The target is a VapC family toxin of a type II toxin-antitoxin system from an Acidobacteriota bacterium.

Target sequence: MRILLDTHVLIWYLEGNQGLSRTNRQKIVDPDNEIFFSLAGFWEIAIKAGTNKLKISRSLSEILQQLSAQSIQVLNIQPGHILQLATLPFHHRDPFDRMMIAQAQVEFLPVLTHDSAFADYGIKLI

Starting binder: DKALRKALDAMKEYGVSEERRKEIEEFVRSHPELYAELKKAEEAGDDDAFQKALRKAFKKMLAQ

Co-folded model of the target and the binder:
Amino acid sequence: MRILLDTHVLIWYLEGNQGLSRTNRQKIVDPDNEIFFSLAGFWEIAIKAGTNKLKISRSLSEILQQLSAQSIQVLNIQPGHILQLATLPFHHRDPFDRMMIAQAQVEFLPVLTHDSAFADYGIKLI
Amino acid sequence: DKALRKALDAMKEYGVSEERRKEIEEFVRSHPELYAELKKAEEAGDDDAFQKALRKAFKKMLAQ
């Protein structure tokens, strides 16, 4: 299964946080699953960690090393993702979440998230 | 048309709007190569190839 992680799920996974359920952790570690994290989520971490809006103990370079070591693929931003983003309804305003939603729609990726706001877009959630 | 119905159903499942689904239907019908890729994958029962062909078609439509 191909799975897109939202930012909080990624951080919980990397830090061993109990906010991530055992079932969802098992999906991430399963070698039969392909795990993706958006470049937009990495940008979000850089901004929000600098303003204390995200709890994270790791540097950005440590996060990148962990993504590679864990075989978590970075989903780059393509023009088609931006073109799809431009037409999304405004159910909420977080630009990073909106990019991830557009990427999920264009790439046909189910999203692993605990944020109920993602459901408003009708994307496939795990 | 099985292949096209499968494509539109998959797009709906991933939250792609009705307007976008109408656009992709028209685009695929006007691009025989893309339509043939979807049909071939559907007839083979190859879901991975089908999704790959559909992503390609959707990205091409968005970029037009």

All structures here are modeled, and every effect on binding is a prediction, not a measurement.

## Trial 1

Once the binder mutations Y to N at position 14 and F to S at position 58 are introduced, predicted binding becomes far weaker. Y14 originally packs against target F108, L109, P110 and K124, and F58 against target V106. Small polar replacements probably sacrifice this packing, and no reliable pose emerges. The starting design remains the running best.

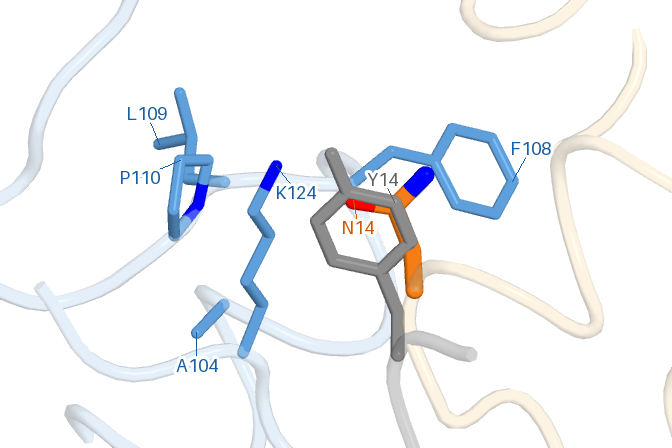
Y to N at position 14 near target F108, L109 and P110, with the old side chain gray, the new orange and target residues blue. These views use one predicted model apiece and draw its polar contacts as dashes; the text counts only contacts that most of the models share.

## Trial 2

Relative to the running best, Q to E at position 51 with L to F at position 62 leaves the predicted interaction about as strong. E51 gains a salt bridge to target R2, while F62, like leucine, contacts target G80 and L83. Binder K59 loses its bridge to target E107, possibly offsetting the gain. Neither mutation is kept.

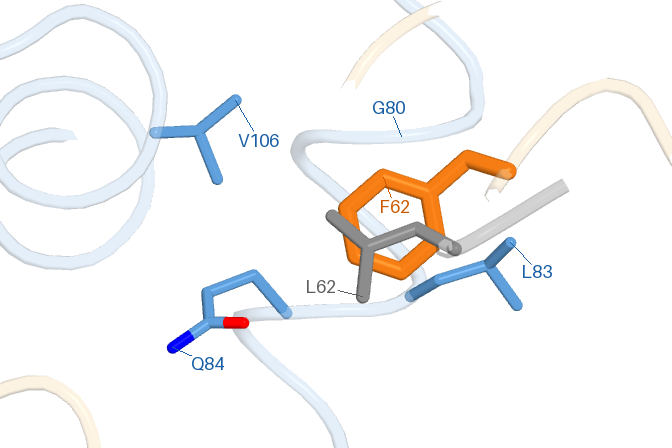
L to F at position 62 near target G80 and L83.

## Trial 3

Should the binder carry R to F at position 20 and Q to H at position 51, its predicted affinity falls sharply. Phenylalanine cannot reproduce R20's hydrogen bonds to target Q84, T87 and the L83 backbone. This may matter more than replacing the peripheral Q51, although the pose is uncertain.

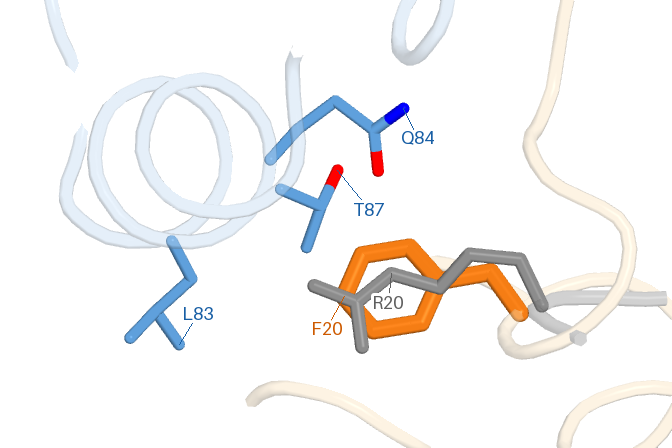
R to F at position 20 near target L83, Q84 and T87.

## Trial 4

In terms of predicted binding, Y to F at position 14 with R to A at position 55 makes the binder superior to the running best. F14 retains the aromatic packing and adds a backbone hydrogen bond to target Q105. A55 still touches target E107 and F108 but removes a positive charge near target R2, plausibly relieving repulsion. Both mutations carry forward.

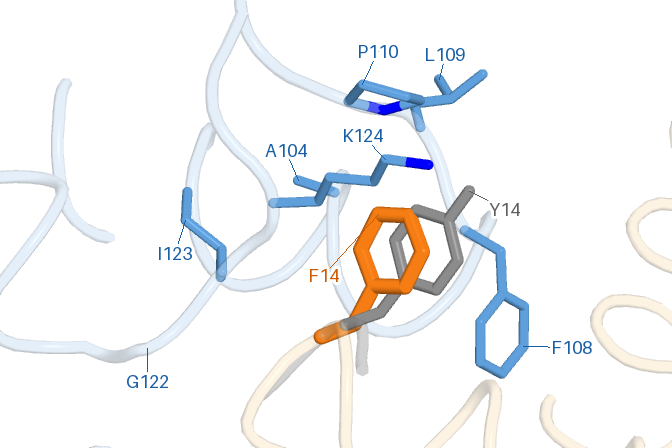
Y to F at position 14 near target F108, L109, P110 and K124.

## Trial 5

Here E to K at position 13 and F to M at position 14 are examined. Predicted binding is greatly diminished, with no dependable pose. Lysine puts a like charge where E13 pairs with target K124, and flexible methionine lacks F14's flat ring. Either could be responsible.

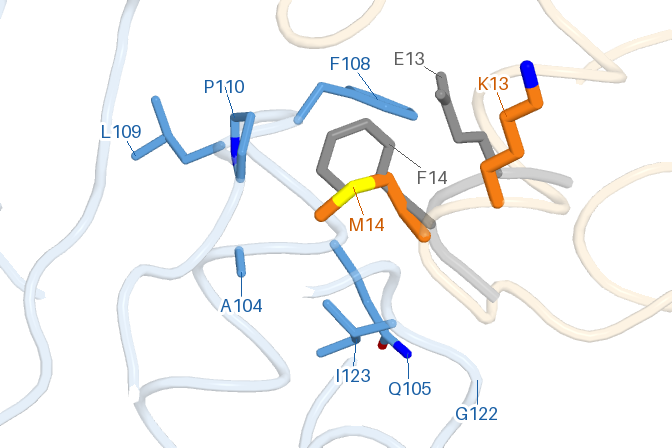
F to M at position 14 and E to K at position 13 near target F108, L109 and P110.

## Trial 6

Once Q to E at position 51 and F to T at position 58 are introduced, the binder is predicted to bind more tightly. E51 bridges to target R2 and still contacts F108. T58 keeps target V106 but gives up Q84 and F108, so a large ring appears unnecessary here. Both mutations carry forward, their separate contributions unresolved.

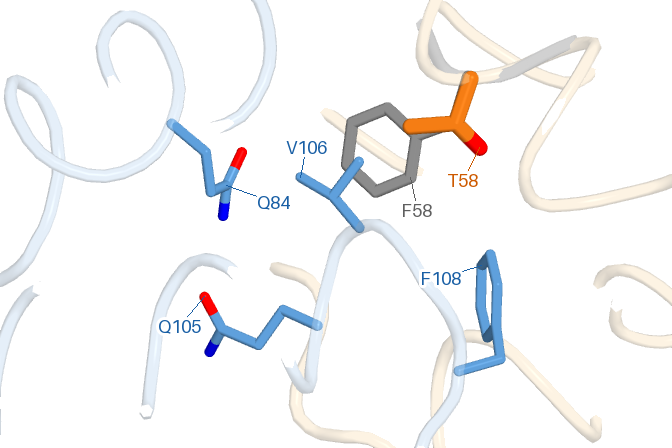
F to T at position 58 near target V106 and F108.

## Trial 7

Relative to the running best, D to V at position 48 with K to H at position 59 makes the modeled interaction neither stronger nor weaker. V48 still touches target R2 and removes a like charge near E34. H59 trades the salt bridge to target E107 for a hydrogen bond and also contacts H81. Neither is kept.

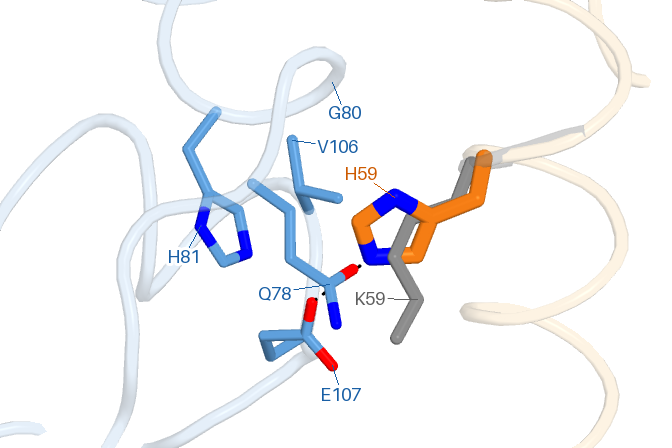
K to H at position 59 near target Q78, H81 and E107.

## Trial 8

Should the binder carry V to F at position 16 and K to Q at position 59, its expected affinity holds roughly steady. F16 extends a marginal contact into packing against target Q84, Q105 and F108. Q59 hydrogen-bonds to target E107 but loses the salt bridge and the bond to Q78. These effects may cancel, and neither mutation is kept.

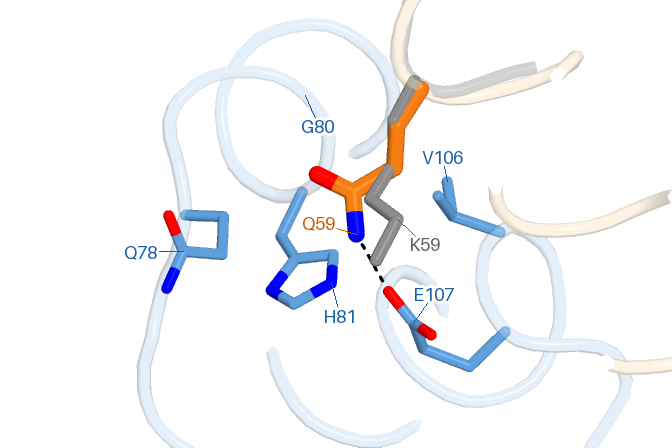
K to Q at position 59 near target Q78, V106 and E107.

## Trial 9

In predicted binding, E to H at position 51 with L to I at position 54 leaves the binder far inferior to the running best. Both residues still contact target F108, but the bridge to R2 disappears, and binder T58 loses target V106. Isoleucine's branching may disturb how this helix sits.

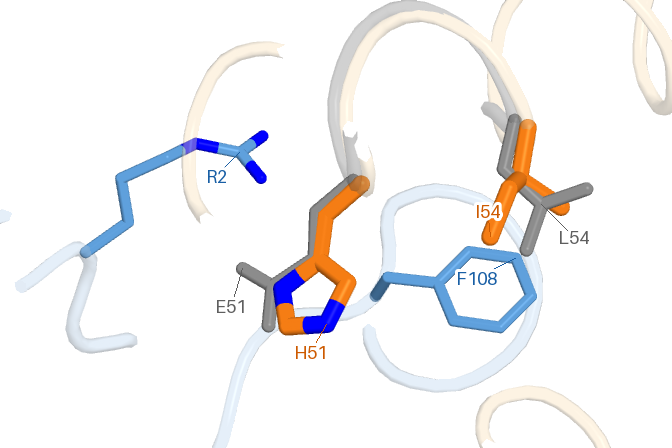
E to H at position 51 and L to I at position 54 near target R2 and F108.

## Trial 10

Here E to I at position 13 and E to D at position 51 are examined. Modeled binding drops steeply, and no credible pose is found. Isoleucine cannot form E13's salt bridge to target K124, while aspartate keeps its charge but has less reach toward target R2.

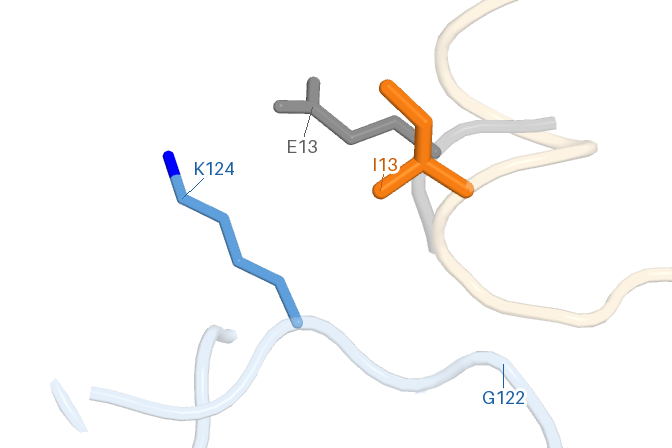
E to I at position 13 near target G122 and K124.

## Trial 11

Once R to N at position 20 and A to I at position 55 are introduced, predicted binding becomes much weaker. Asparagine may be too short for R20's hydrogen bond to target Q84, and isoleucine may crowd the spot where A55 meets target E107. Without a trustworthy pose, both explanations are tentative.

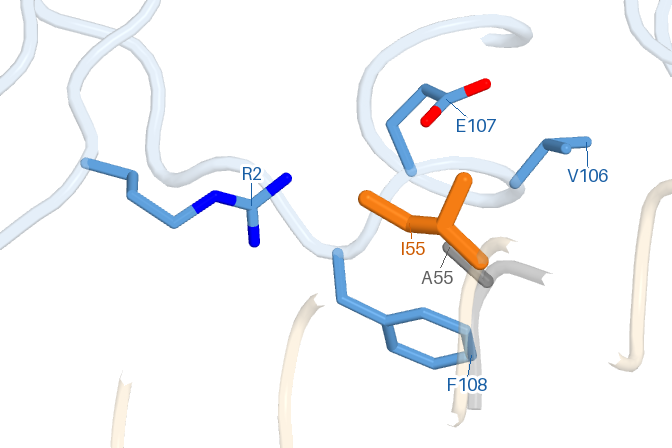
A to I at position 55, overlaid on the earlier design's pose, near target E107 and F108.

## Trial 12

Relative to the running best, A to R at position 55 with T to F at position 58 makes the predicted interaction far weaker. R55 bridges to target E107, and F58 adds packing against F108. However, positive charge returns beside target R2, which loses its contacts with binder D48 and K52, and this may outweigh the gains.

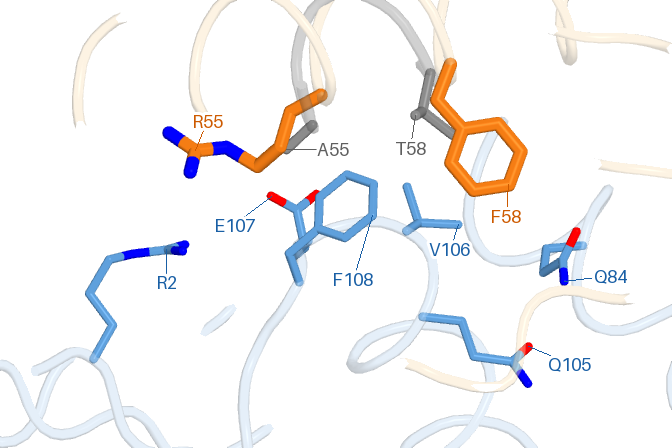
A to R at position 55 and T to F at position 58 near target R2, V106, E107 and F108.

## Trial 13

Should the binder carry F to W at position 14 and L to A at position 62, its computed affinity falls markedly. Tryptophan may be too bulky for F14's site beside target L109 and P110, and alanine may not reach target G80 as L62 does. The model settles on no clear pose.

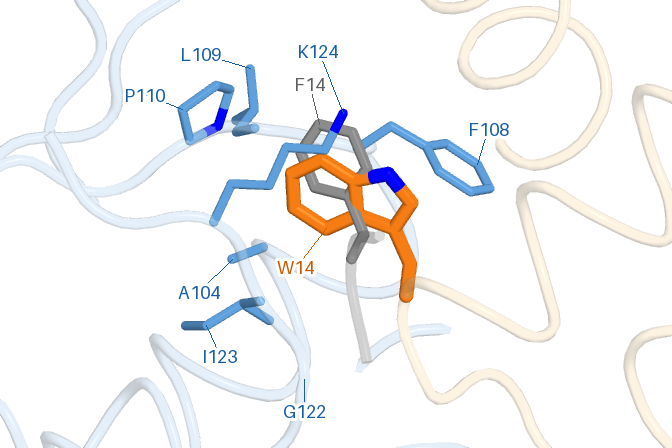
F to W at position 14 near target F108, L109 and P110.

## Trial 14

In predicted binding, F to I at position 14 with D to K at position 48 places the binder far below the running best. Isoleucine is hydrophobic but lacks F14's flat face, and lysine brings positive charge to where D48 touches target R2. The pose is too uncertain to assign blame.

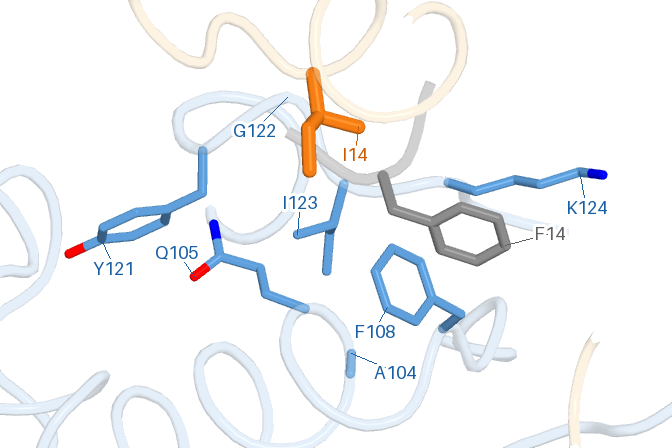
F to I at position 14, overlaid on the earlier design's pose, near target F108 and K124.

## Trial 15

Here F to Y at position 14 and A to R at position 55 are examined. Predicted binding is strongly diminished. Y14 packs against the same target residues as F14, so its contacts explain little. As in trial 12, R55 lies near target R2 while binder D48 and K52 lose contact with R2, again suggesting repulsion.

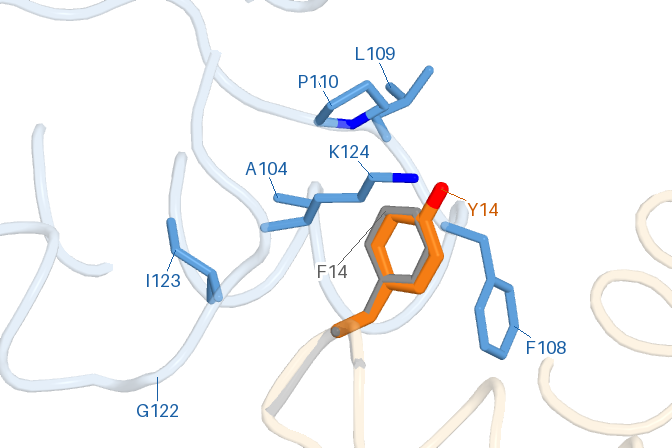
F to Y at position 14 near target F108, L109, P110 and K124.

## Trial 16

Once G to N at position 15 and E to D at position 51 are introduced, predicted binding becomes tighter. N15 keeps the backbone bond to target Q105 and trades the one to G122 for packing there and a hydrogen bond to the Y121 backbone. Binder F14 gains contacts with target A104 and Q105. D51 still touches target F108 but loses the R2 bridge, which thus appears dispensable. Both mutations carry forward.

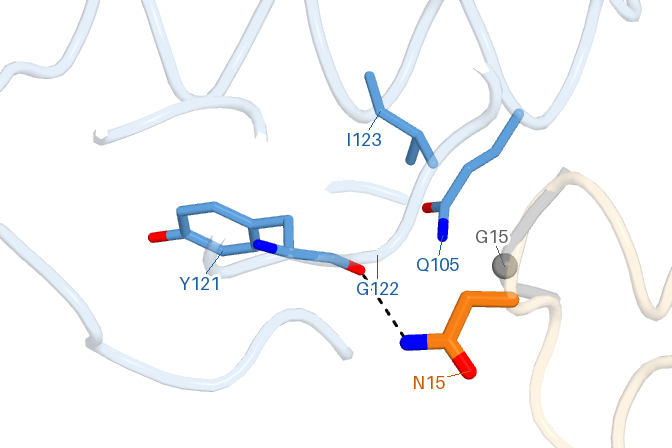
G to N at position 15 near target Q105, Y121 and G122.

## Trial 17

Relative to the running best, E to Y at position 13 with F to Y at position 14 makes the modeled interaction much weaker. Y13 touches target K124 but loses both the salt bridge and the backbone hydrogen bond, a plausible cause. Y14 hydrogen-bonds to the backbone of target F108 but no longer packs against A104 or Q105.

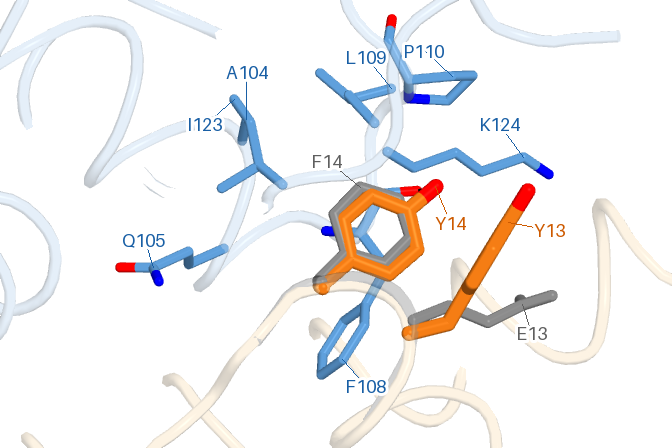
F to Y at position 14 and E to Y at position 13 near target A104, F108 and K124.

## Trial 18

Should the binder carry M to F at position 11 and F to L at position 14, its predicted affinity falls steeply, with no reliable pose. Both original residues pack against target F108. A rigid ring at 11 may crowd it, while leucine may underfill F14's site.

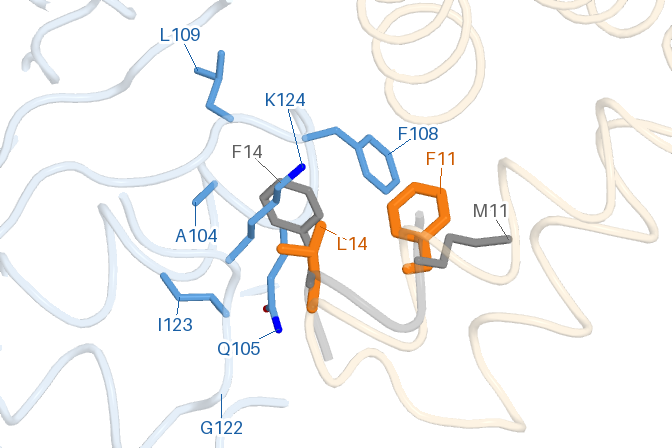
F to L at position 14 and M to F at position 11, overlaid on the earlier design's pose, near target F108 and L109.

## What the predictions favor

The best design comes from trial 16 and carries F14, N15, D51, A55 and T58. Its interface is modeled with confidence, and it is predicted to bind far better than the starting design.

Final binder: DKALRKALDAMKEFNVSEERRKEIEEFVRSHPELYAELKKAEEAGDDDAFDKALAKATKKMLAQ

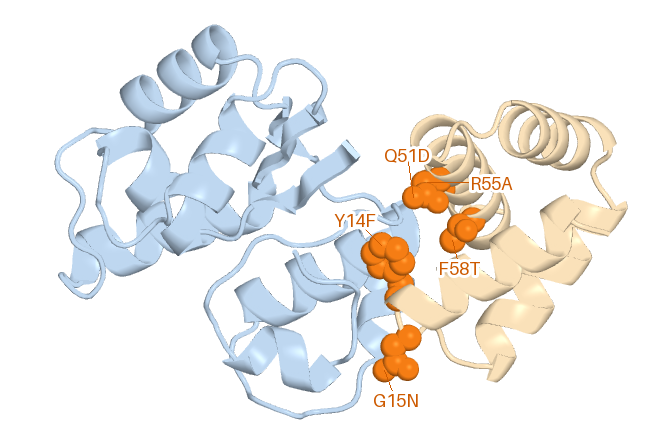
The final complex, with the target pale blue, the binder pale orange and side chains that differ from the start as orange spheres.

Because every trial pairs mutations, preferences at single positions are inferences. The predictions favor a hydrophobic core around target F108, built from binder M11, L54 and especially F14, which also covers target L109 and P110. Beside it, they favor acidic E13 for target K124, polar N15 for the target's Y121 backbone, and long, hydrogen-bonding R20 for target Q84.

On the binder's last helix, they favor an acid at 51 near target R2, a small residue at 55, and threonine at 58 against target V106. Position 59 appears to accept several polar side chains that bond to target E107, and position 62 either leucine or phenylalanine.

The changes to avoid are those linked to large predicted losses: non-aromatic or oversized residues at 14, replacement of E13 or R20, and added positive charge near target R2, particularly at binder position 55.